The target is an HTH rpiR-type domain-containing protein from Pseudomonadota.

Target sequence: MSTRLVLAIQEHYEQLSPSERKLATLILDRIDDMLAYSAKEMADMAGVSKATAARLFRSLGYRDFSEVRAQAREERNRTQPFRNIPSSGETRTSARGLTVATHLQMETDSLARTFEVTRNDELVKAADGLATAPRVWLLGLGVDQGLVYYMRPLLSRIRTDVFSLGAQSGTWAEELAMPSPRDVVLLVLSQHRPAMLERAMEQLTLSRVTVMAVVDVRNAAWARRFSDNVLPCYSTGGPYGYSAMSLISMLHLLAHTTADRLGDRALQRTHLIDDISEALDPG

Starting minibinder: SNHRRSYSEDNEEQVETVMEDLDLAYDQSLDQINFYFDGGGPDEILDMLLQEALDYFDEFEGAPEPVRELADEYKERLKERVEELKAQ

Folding the sequences together gives this model.
């Protein structure tokens, strides 16, 4: 509905106070009918003060709620064709459940809920493990190999000794023998659990390897069998697959939090890599 | 290894954490079902989403009583929700 408001909330979310986040979450939940409510009504519904609501809107770049409503109304008028295109009710292969607006709503909801339930102490604990372990091993099977491929460069820019478990030749037995008890394995697990994964995690447990996990919420309880440090993420899904956007966002935040823990070491390594990159591609 | 024995020193905390995980999974399943219904998705997709959630909660049949009872409750709520939506 109000695409600019949704994006503004996303951009500023980390800078919002807990009270402002409560209202921002309510706004995202009610984005389609926010024109029906006053700023006071929305503040009351979120359990926050009128002053908190005023601060949120100003933090997002608006003078007041009236400007927010005007923008939302203008955007609704512009997107009327998407909302007014008749859903035919046809075919089980219909794409009418996955319009552009629907996709944005689903992804935004998943992202908001993920960070609403994220405990800061758990995030910091995971980042500390990634920062201080002698070696970090990234584990993601099947489609989750894409998430490992995303994460490895992010960590490699801030510390040495970051590896993808299972990326080399040899058998899985040889791969699972590589981590030592002082190392950390970061498991990345979407909604699909390959049959082999449970057996692999059992072997890592027998080897007393510390495991940290970024997983879809439906895998959180399972992952806690193997890890004391699990970061659950809401995923959107459908008959044609799922979106890993929330997992990617958590991995990005985790990498940044790890860089903060490393401090000057992360900065110095980033500068070294930038210098090497400049040397390899001199303008 | 005694990974579960480390948890047993705080058995109530471990059970509480798992129950919170069930809450998150239920919220996600319910949101997916509601969202697809509001978007006009076919009943076959609602049935598929329901079955995926039921399969998840079935993994807790051997769990301690509070967890098992919550999983069973969430299964029934999701079944009722899908039937409710189909009747509209």
């Amino acid at each position: 509905m109000s695409t600019r408001l949704v994006l503004a909330i996303q951009e500023h979310y980390e800078q919002l106070s807990p009270s402002e986040r409560k209202l921002a979450t309510l706004i995202l939940d009610r984005i389609d009918d926010m024109l029906a409510y006053s700023a006071k009504e929305m503040a009351d519904m979120a359990g926050v003060s009128k002053a908190t609501a005023a601060r949120l809107f100003r933090s997002l770049g608006y003078r007041d709620f009236s400007e927010v409503r005007a923008q939302a109304r203008e955007e609704r008028n512009r997107t009327q064709p998407f909302r007014n295109i008749p859903s035919s009710g046809e075919t089980r292969t219909s794409a009418r459940g996955l319009t552009v607006a629907t996709h944005l709503q689903m992804e935004t909801d998943s992202l908001a809920r993920t960070f609403e339930v994220t405990r800061n102490d758990e995030l910091v604990k995971a980042a500390d493990g990634l920062a201080t372990a002698p070696r970090v091993w990234l584990l993601g099977l099947g489609v989750d190999q894409g998430l490992v491929y995303y994460m490895r460069p992010l960590l490699s820019r801030i510390r040495t000794d970051v590896f993808s478990l299972g990326a080399q030749s040899g058998t899985w037995a040889e791969e699972l023998a590589m981590p030592s008890p002082r190392d950390v394995v970061l498991l990345v697990l979407s909604q699909h659990r390959p049959a082999m994964l449970e057996r692999a995690m059992e072997q890592l447990t027998l080897s007393r390897v510390t495991v940290m996990a970024v997983v879809d919420v439906r895998n959180a309880a399972w992952a806690r069998r193997f890890s004391d440090n699990v970061l659950p993420c809401y995923s959107t899904g459908g008959p044609y697959g799922y979106s890993a956007m929330s997992l990617i966002s958590m991995l990005h935040l985790l990498a940044h939090t790890t860089a903060d823990r490393l401090g000057d070491r992360a900065l110095q390594r980033t500068h070294l890599i930038d210098d090497i990159s400049e040397a390899l591609d001199p303008g | 290894s005694n990974h579960r024995r480390s948890y047993s020193e705080d058995n109530e905390e471990q059970v509480e954490t798992v129950m919170e995980d069930l809450d998150l999974a239920y919220d996600q399943s319910l949101d997916q079902i509601n969202f697809y219904f509001d978007g006009g998705g076919p009943d076959e997709i609602l049935d598929m989403l329901l079955q995926e959630a039921l399969d998840y909660f079935d993994e807790f049949e051997g769990a301690p009583e509070p967890v098992r009872e919550l999983a069973d409750e969430y299964k029934e709520r999701l079944k009722e929700r899908v039937e409710e939506l189909k009747a509209q």

All structures and binding effects here are computed predictions, and none is an experimental observation.

We begin with E44L, in the binder's second helix, which is predicted to be harmless. Neither the glutamate nor the leucine keeps up a contact with the target, so the added hydrophobic surface presumably has nothing to bury itself against. The starting design remains our template, the best design so far and the one on which we make the next substitution.

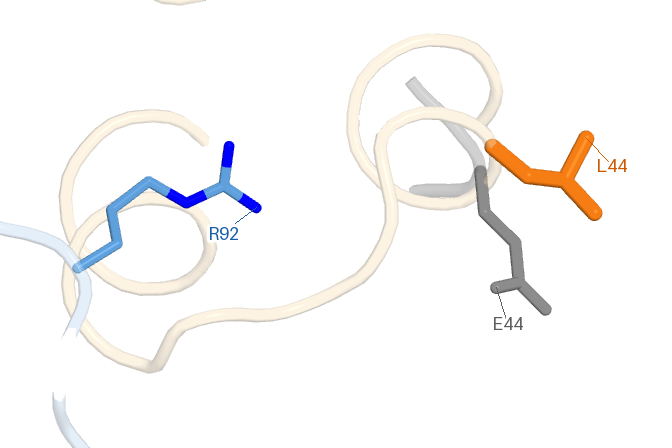
E44L near target R92, with the old side chain in gray, the new one in orange and the target in blue. Only one of the repeated predictions is pictured each time, with dashes for its possible hydrogen bonds; the text goes by what most predictions agree on, which may be fewer bonds.

Round two is E20F, in the first helix, and the modelled interaction gets stronger. The glutamate has no lasting partner, whereas the phenylalanine rests against target A36, Y37 and R69. A broad ring plausibly suits this mix of nonpolar surface and flat arginine side chain. Nearby, binder D23 gains a salt bridge to that same arginine. E20F joins the template.

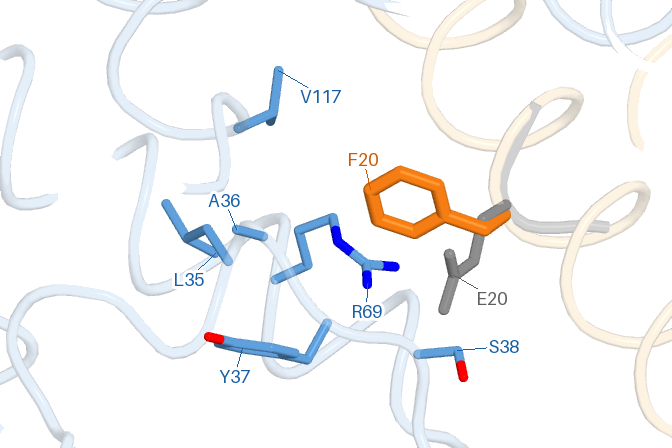
E20F with target L35, A36, Y37, S38, R69 and V117.

Farther along that helix, D31L is predicted to strengthen binding. The aspartate forms a salt bridge with target R113, but also sits close to the negative charge of target D109. Leucine gives up the bridge, stays against R113 and reaches target M106. Relief from repulsion and better nonpolar packing probably outweigh the lost ion pair. We carry D31L forward.

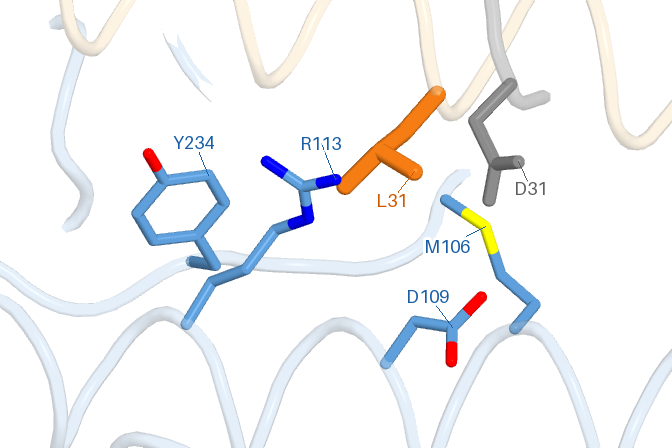
D31L among target M106, D109, R113 and Y234.

Round four, Q32M/E52V, changes the first and second helices together and is predicted to bind far worse. In the template, Q32 hydrogen bonds to target R218 and the backbone of target S235, while E52 bonds to target Y242. Nonpolar replacements are poorly equipped to do either job, which may explain the result. However, the variant cannot be placed reliably on the target, and we cannot divide the blame. The template stands.

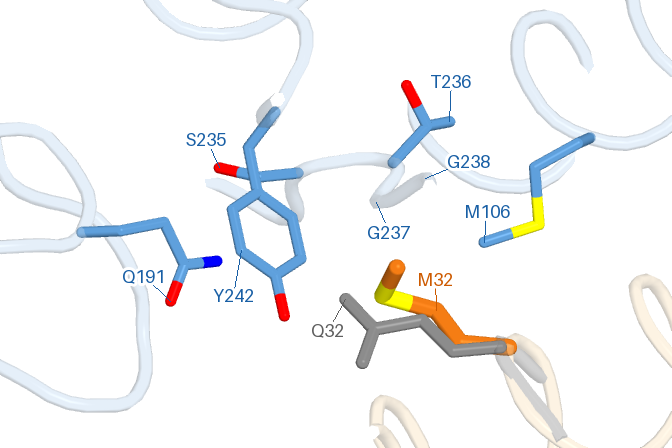
Q32M with surrounding target residues, including M106, S235 and Y242.

Next comes A53V/Y74N, in the second and third helices, which underperforms badly in silico. Binder A53 only grazes target R218, and binder Y74 has no persistent target contact. Those contacts explain little, and the variant's bound arrangement is too uncertain to read. Either substitution might disturb the binder's own helix packing. We keep neither.

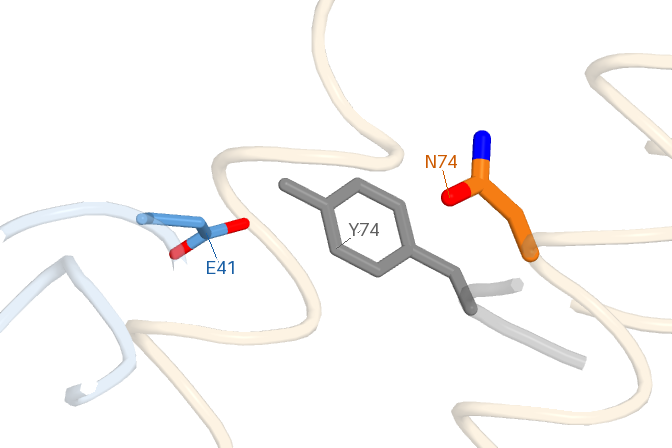
Y74N shown with target E41.

In round six, A53L on its own is predicted to be very harmful. Again there is no trustworthy bound structure, but now a single position is responsible. Since the alanine makes so little contact with target R218, its value may lie in being small, with leucine crowding its surroundings. That would also fit the valine in the previous round, without clearing Y74N. Alanine stays.

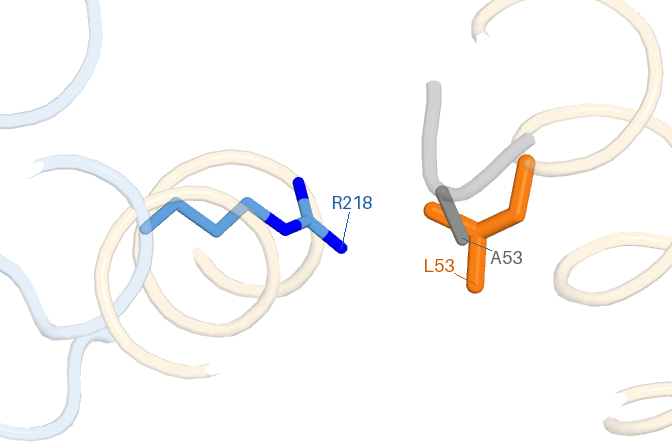
A53L beside target R218.

Back in the first helix, D27E is predicted to weaken binding greatly. Both acids form a salt bridge with target R113 and a hydrogen bond with target Y234. With the longer side chain, though, the binder shifts: its L31 loses contact with R113, while its D23 picks up target R73. One extra methylene may put the helix out of register, although the contacts hardly account for so large an effect. We retain D27.

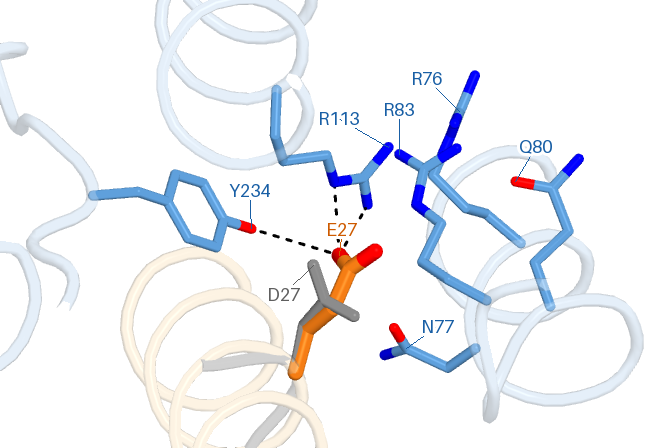
D27E with target residues including N77, R113 and Y234.

Round eight is Y36I/G40Y, in the first helix and the following loop, and the modelled interaction gets weaker. Binder Y36 lies along target G237, G238 and P239, hydrogen bonding to both glycine backbones. Isoleucine has no hydroxyl and only brushes the glycines. The new Y40 does meet target G97, L98 and P239, so perhaps that gain fails to repay the loss, but the two effects are not separated. The template is unchanged.

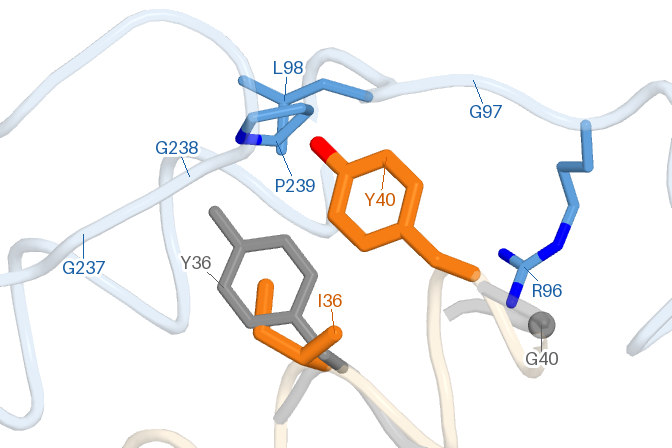
Y36I/G40Y with target R96 to L98 and G237 to P239.

Turning to the binder's N-terminal loop, R4K leaves predicted binding about the same. The arginine pairs with target E202 but also approaches the positive charge of target R225. Lysine holds on to neither, so an attraction and a repulsion disappear together and may roughly cancel. We stay with the template.

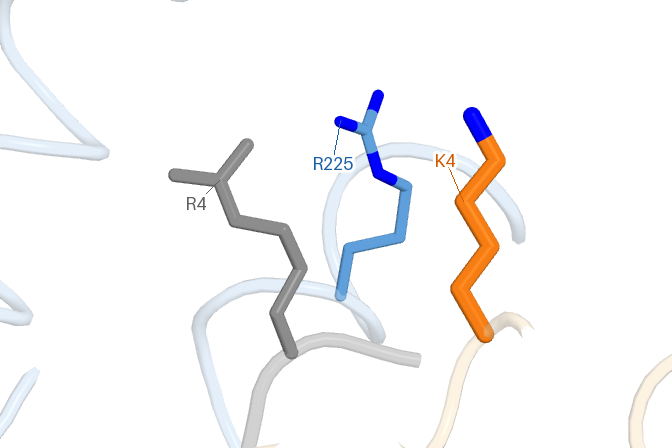
R4K near target R225.

Round ten combines two loop substitutions, D10F/G40Q, and outperforms the template in silico. Where the aspartate has no regular partner, F10 lies against target R224 and R225, whose long side chains offer surface for a ring. Q40 makes fuller contact with target R92 than glycine does. The binder also repositions, bringing its H3 to target T205 and its R4 into a salt bridge with target D228. Either substitution could be responsible, and both enter the template.

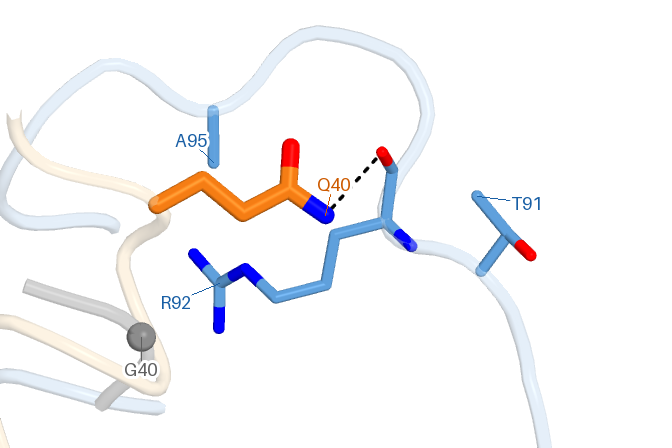
G40Q with target T91, R92 and A95.

Then we try F10Y, which is predicted to bind worse. Phenylalanine contacts both target R224 and R225, but tyrosine merely skims R225. Other parts of the loop let go too: binder R4 loses its bridge to target D228, and binder Y7 its hydrogen bond to the backbone of target W222. The added hydroxyl seems hard to accommodate, so we keep phenylalanine.

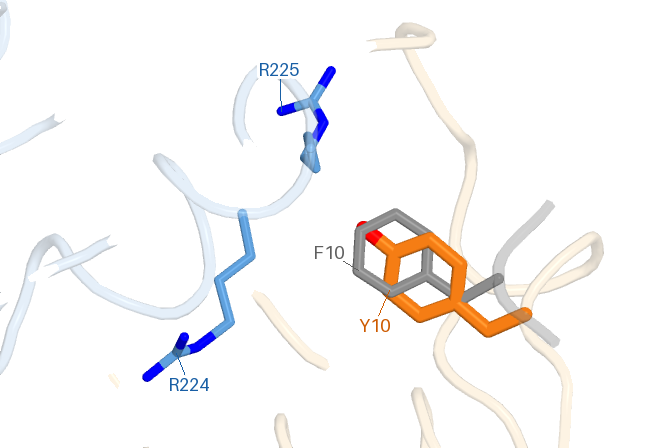
F10Y beside target R224 and R225.

With A25G/S29R, both in the first helix, the modelled interaction gets much weaker. Binder A25 lightly touches target V217 and R218, and binder S29 hydrogen bonds to R218. The variant yields no dependable placement, so we can only reason from chemistry. Glycine may destabilize the helix, and arginine would bring bulk and positive charge next to R218. The pair is set aside.

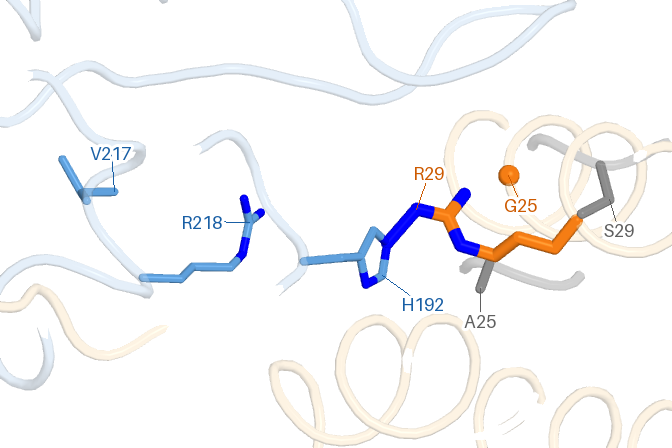
A25G/S29R with target H192, V217 and R218.

Round thirteen, Y7K in the N-terminal loop, is predicted to be harmful. The tyrosine nestles against target A221 and R225 and hydrogen bonds to the backbone of target W222. Lysine keeps just a glancing contact with R225, whose charge it shares, and binder H3 and R4 lose contacts as well. The ring probably helps seat this whole loop. Y7 remains.

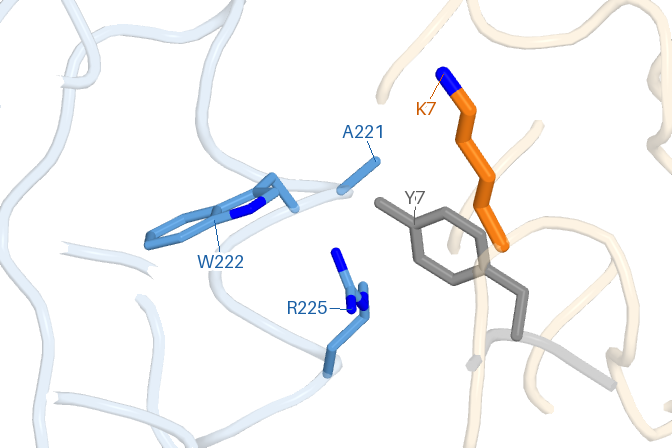
Y7K with target A221, W222 and R225.

S29V, in the first helix, is predicted to be harmless. Valine cannot make serine's hydrogen bond to target R218 and only just reaches that residue, so the bond appears dispensable. This suggests that the trouble with A25G/S29R comes from the incoming glycine, the arginine or both, rather than from losing the hydroxyl. With no clear gain, the template keeps serine.

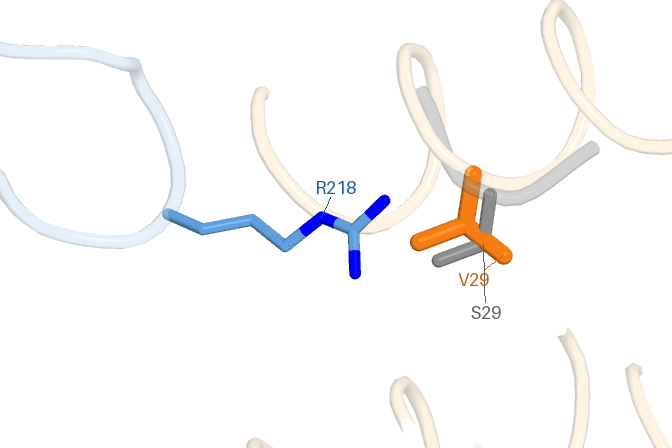
S29V next to target R218.

In round fifteen we revisit the N-terminal loop with R4Y, and it is predicted to be helpful. In the current template, R4 bridges to target D228 and hydrogen bonds with target R224 and R225. Tyrosine instead bonds to target E198 and settles among target E202, T205, R225 and F226. As lysine made little difference on an earlier template, aromatic packing with a polar tip seems more valuable here than positive charge. We adopt R4Y.

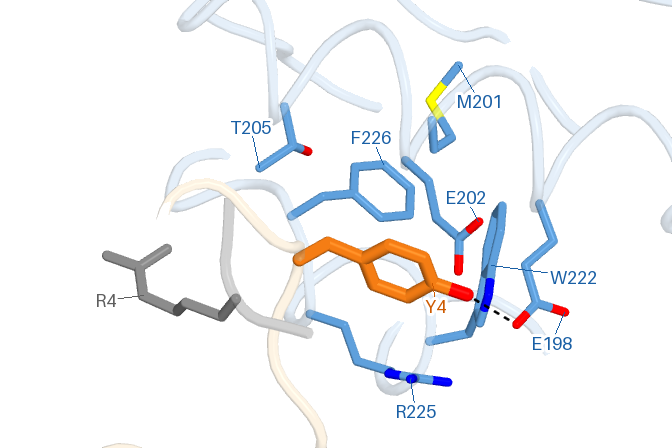
R4Y among target residues including E198, E202, T205, R225 and F226.

Over in the third helix, L85E makes no appreciable difference to predicted binding. Neither side chain engages the target consistently. At a distance, binder R5 gains a hydrogen bond to the backbone of target R225 and binder Y4 loses touch with target T205, with no evident net effect. We leave L85 in place.

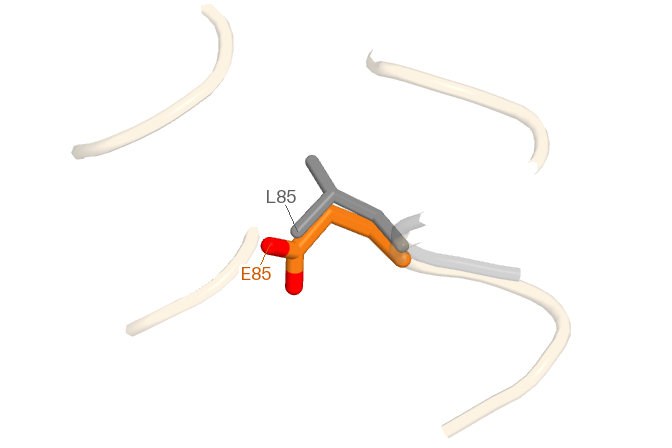
L85E on the binder, with no target residue near enough to draw.

The best design overall carries R4Y/D10F/E20F/D31L/G40Q. It is predicted to bind far better than the start, and its interface is modelled with confidence.

Its sequence is: SNHYRSYSEFNEEQVETVMFDLDLAYDQSLLQINFYFDGQGPDEILDMLLQEALDYFDEFEGAPEPVRELADEYKERLKERVEELKAQ

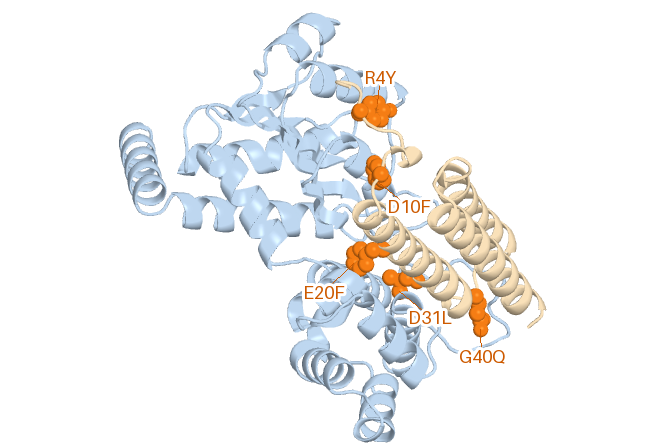
The whole complex, with the target in pale blue, the binder in pale orange and the side chains of R4Y/D10F/E20F/D31L/G40Q as orange spheres.

So what does this target want? The predictions favor an interface carried by the binder's first helix, with phenylalanine at 20 against target A36 and R69, leucine at 31 against target M106 and R113, and the short acid aspartate at 27 facing target R113 and Y234. Binder D21, L24, Q28 and F35 also line this face, though no round tests them. In the N-terminal loop, the models prefer aromatic rings around target R225: tyrosine at 4 and 7, where each finds hydrogen bonds, and phenylalanine at 10. They also support keeping binder Q32, Y36, Q40 and E52, although that evidence comes only from paired substitutions.

The predictions argue against enlarging binder A53, lengthening the acid at 27, adding a hydroxyl to the ring at 10, putting lysine at 7, or combining glycine at 25 with arginine at 29. They show no benefit from the substitutions at 44 and 85, which lack target partners. And although the site is rich in arginine, they do not simply reward negative charge: in several places they favor a ring or a nonpolar side chain lying against those arginines.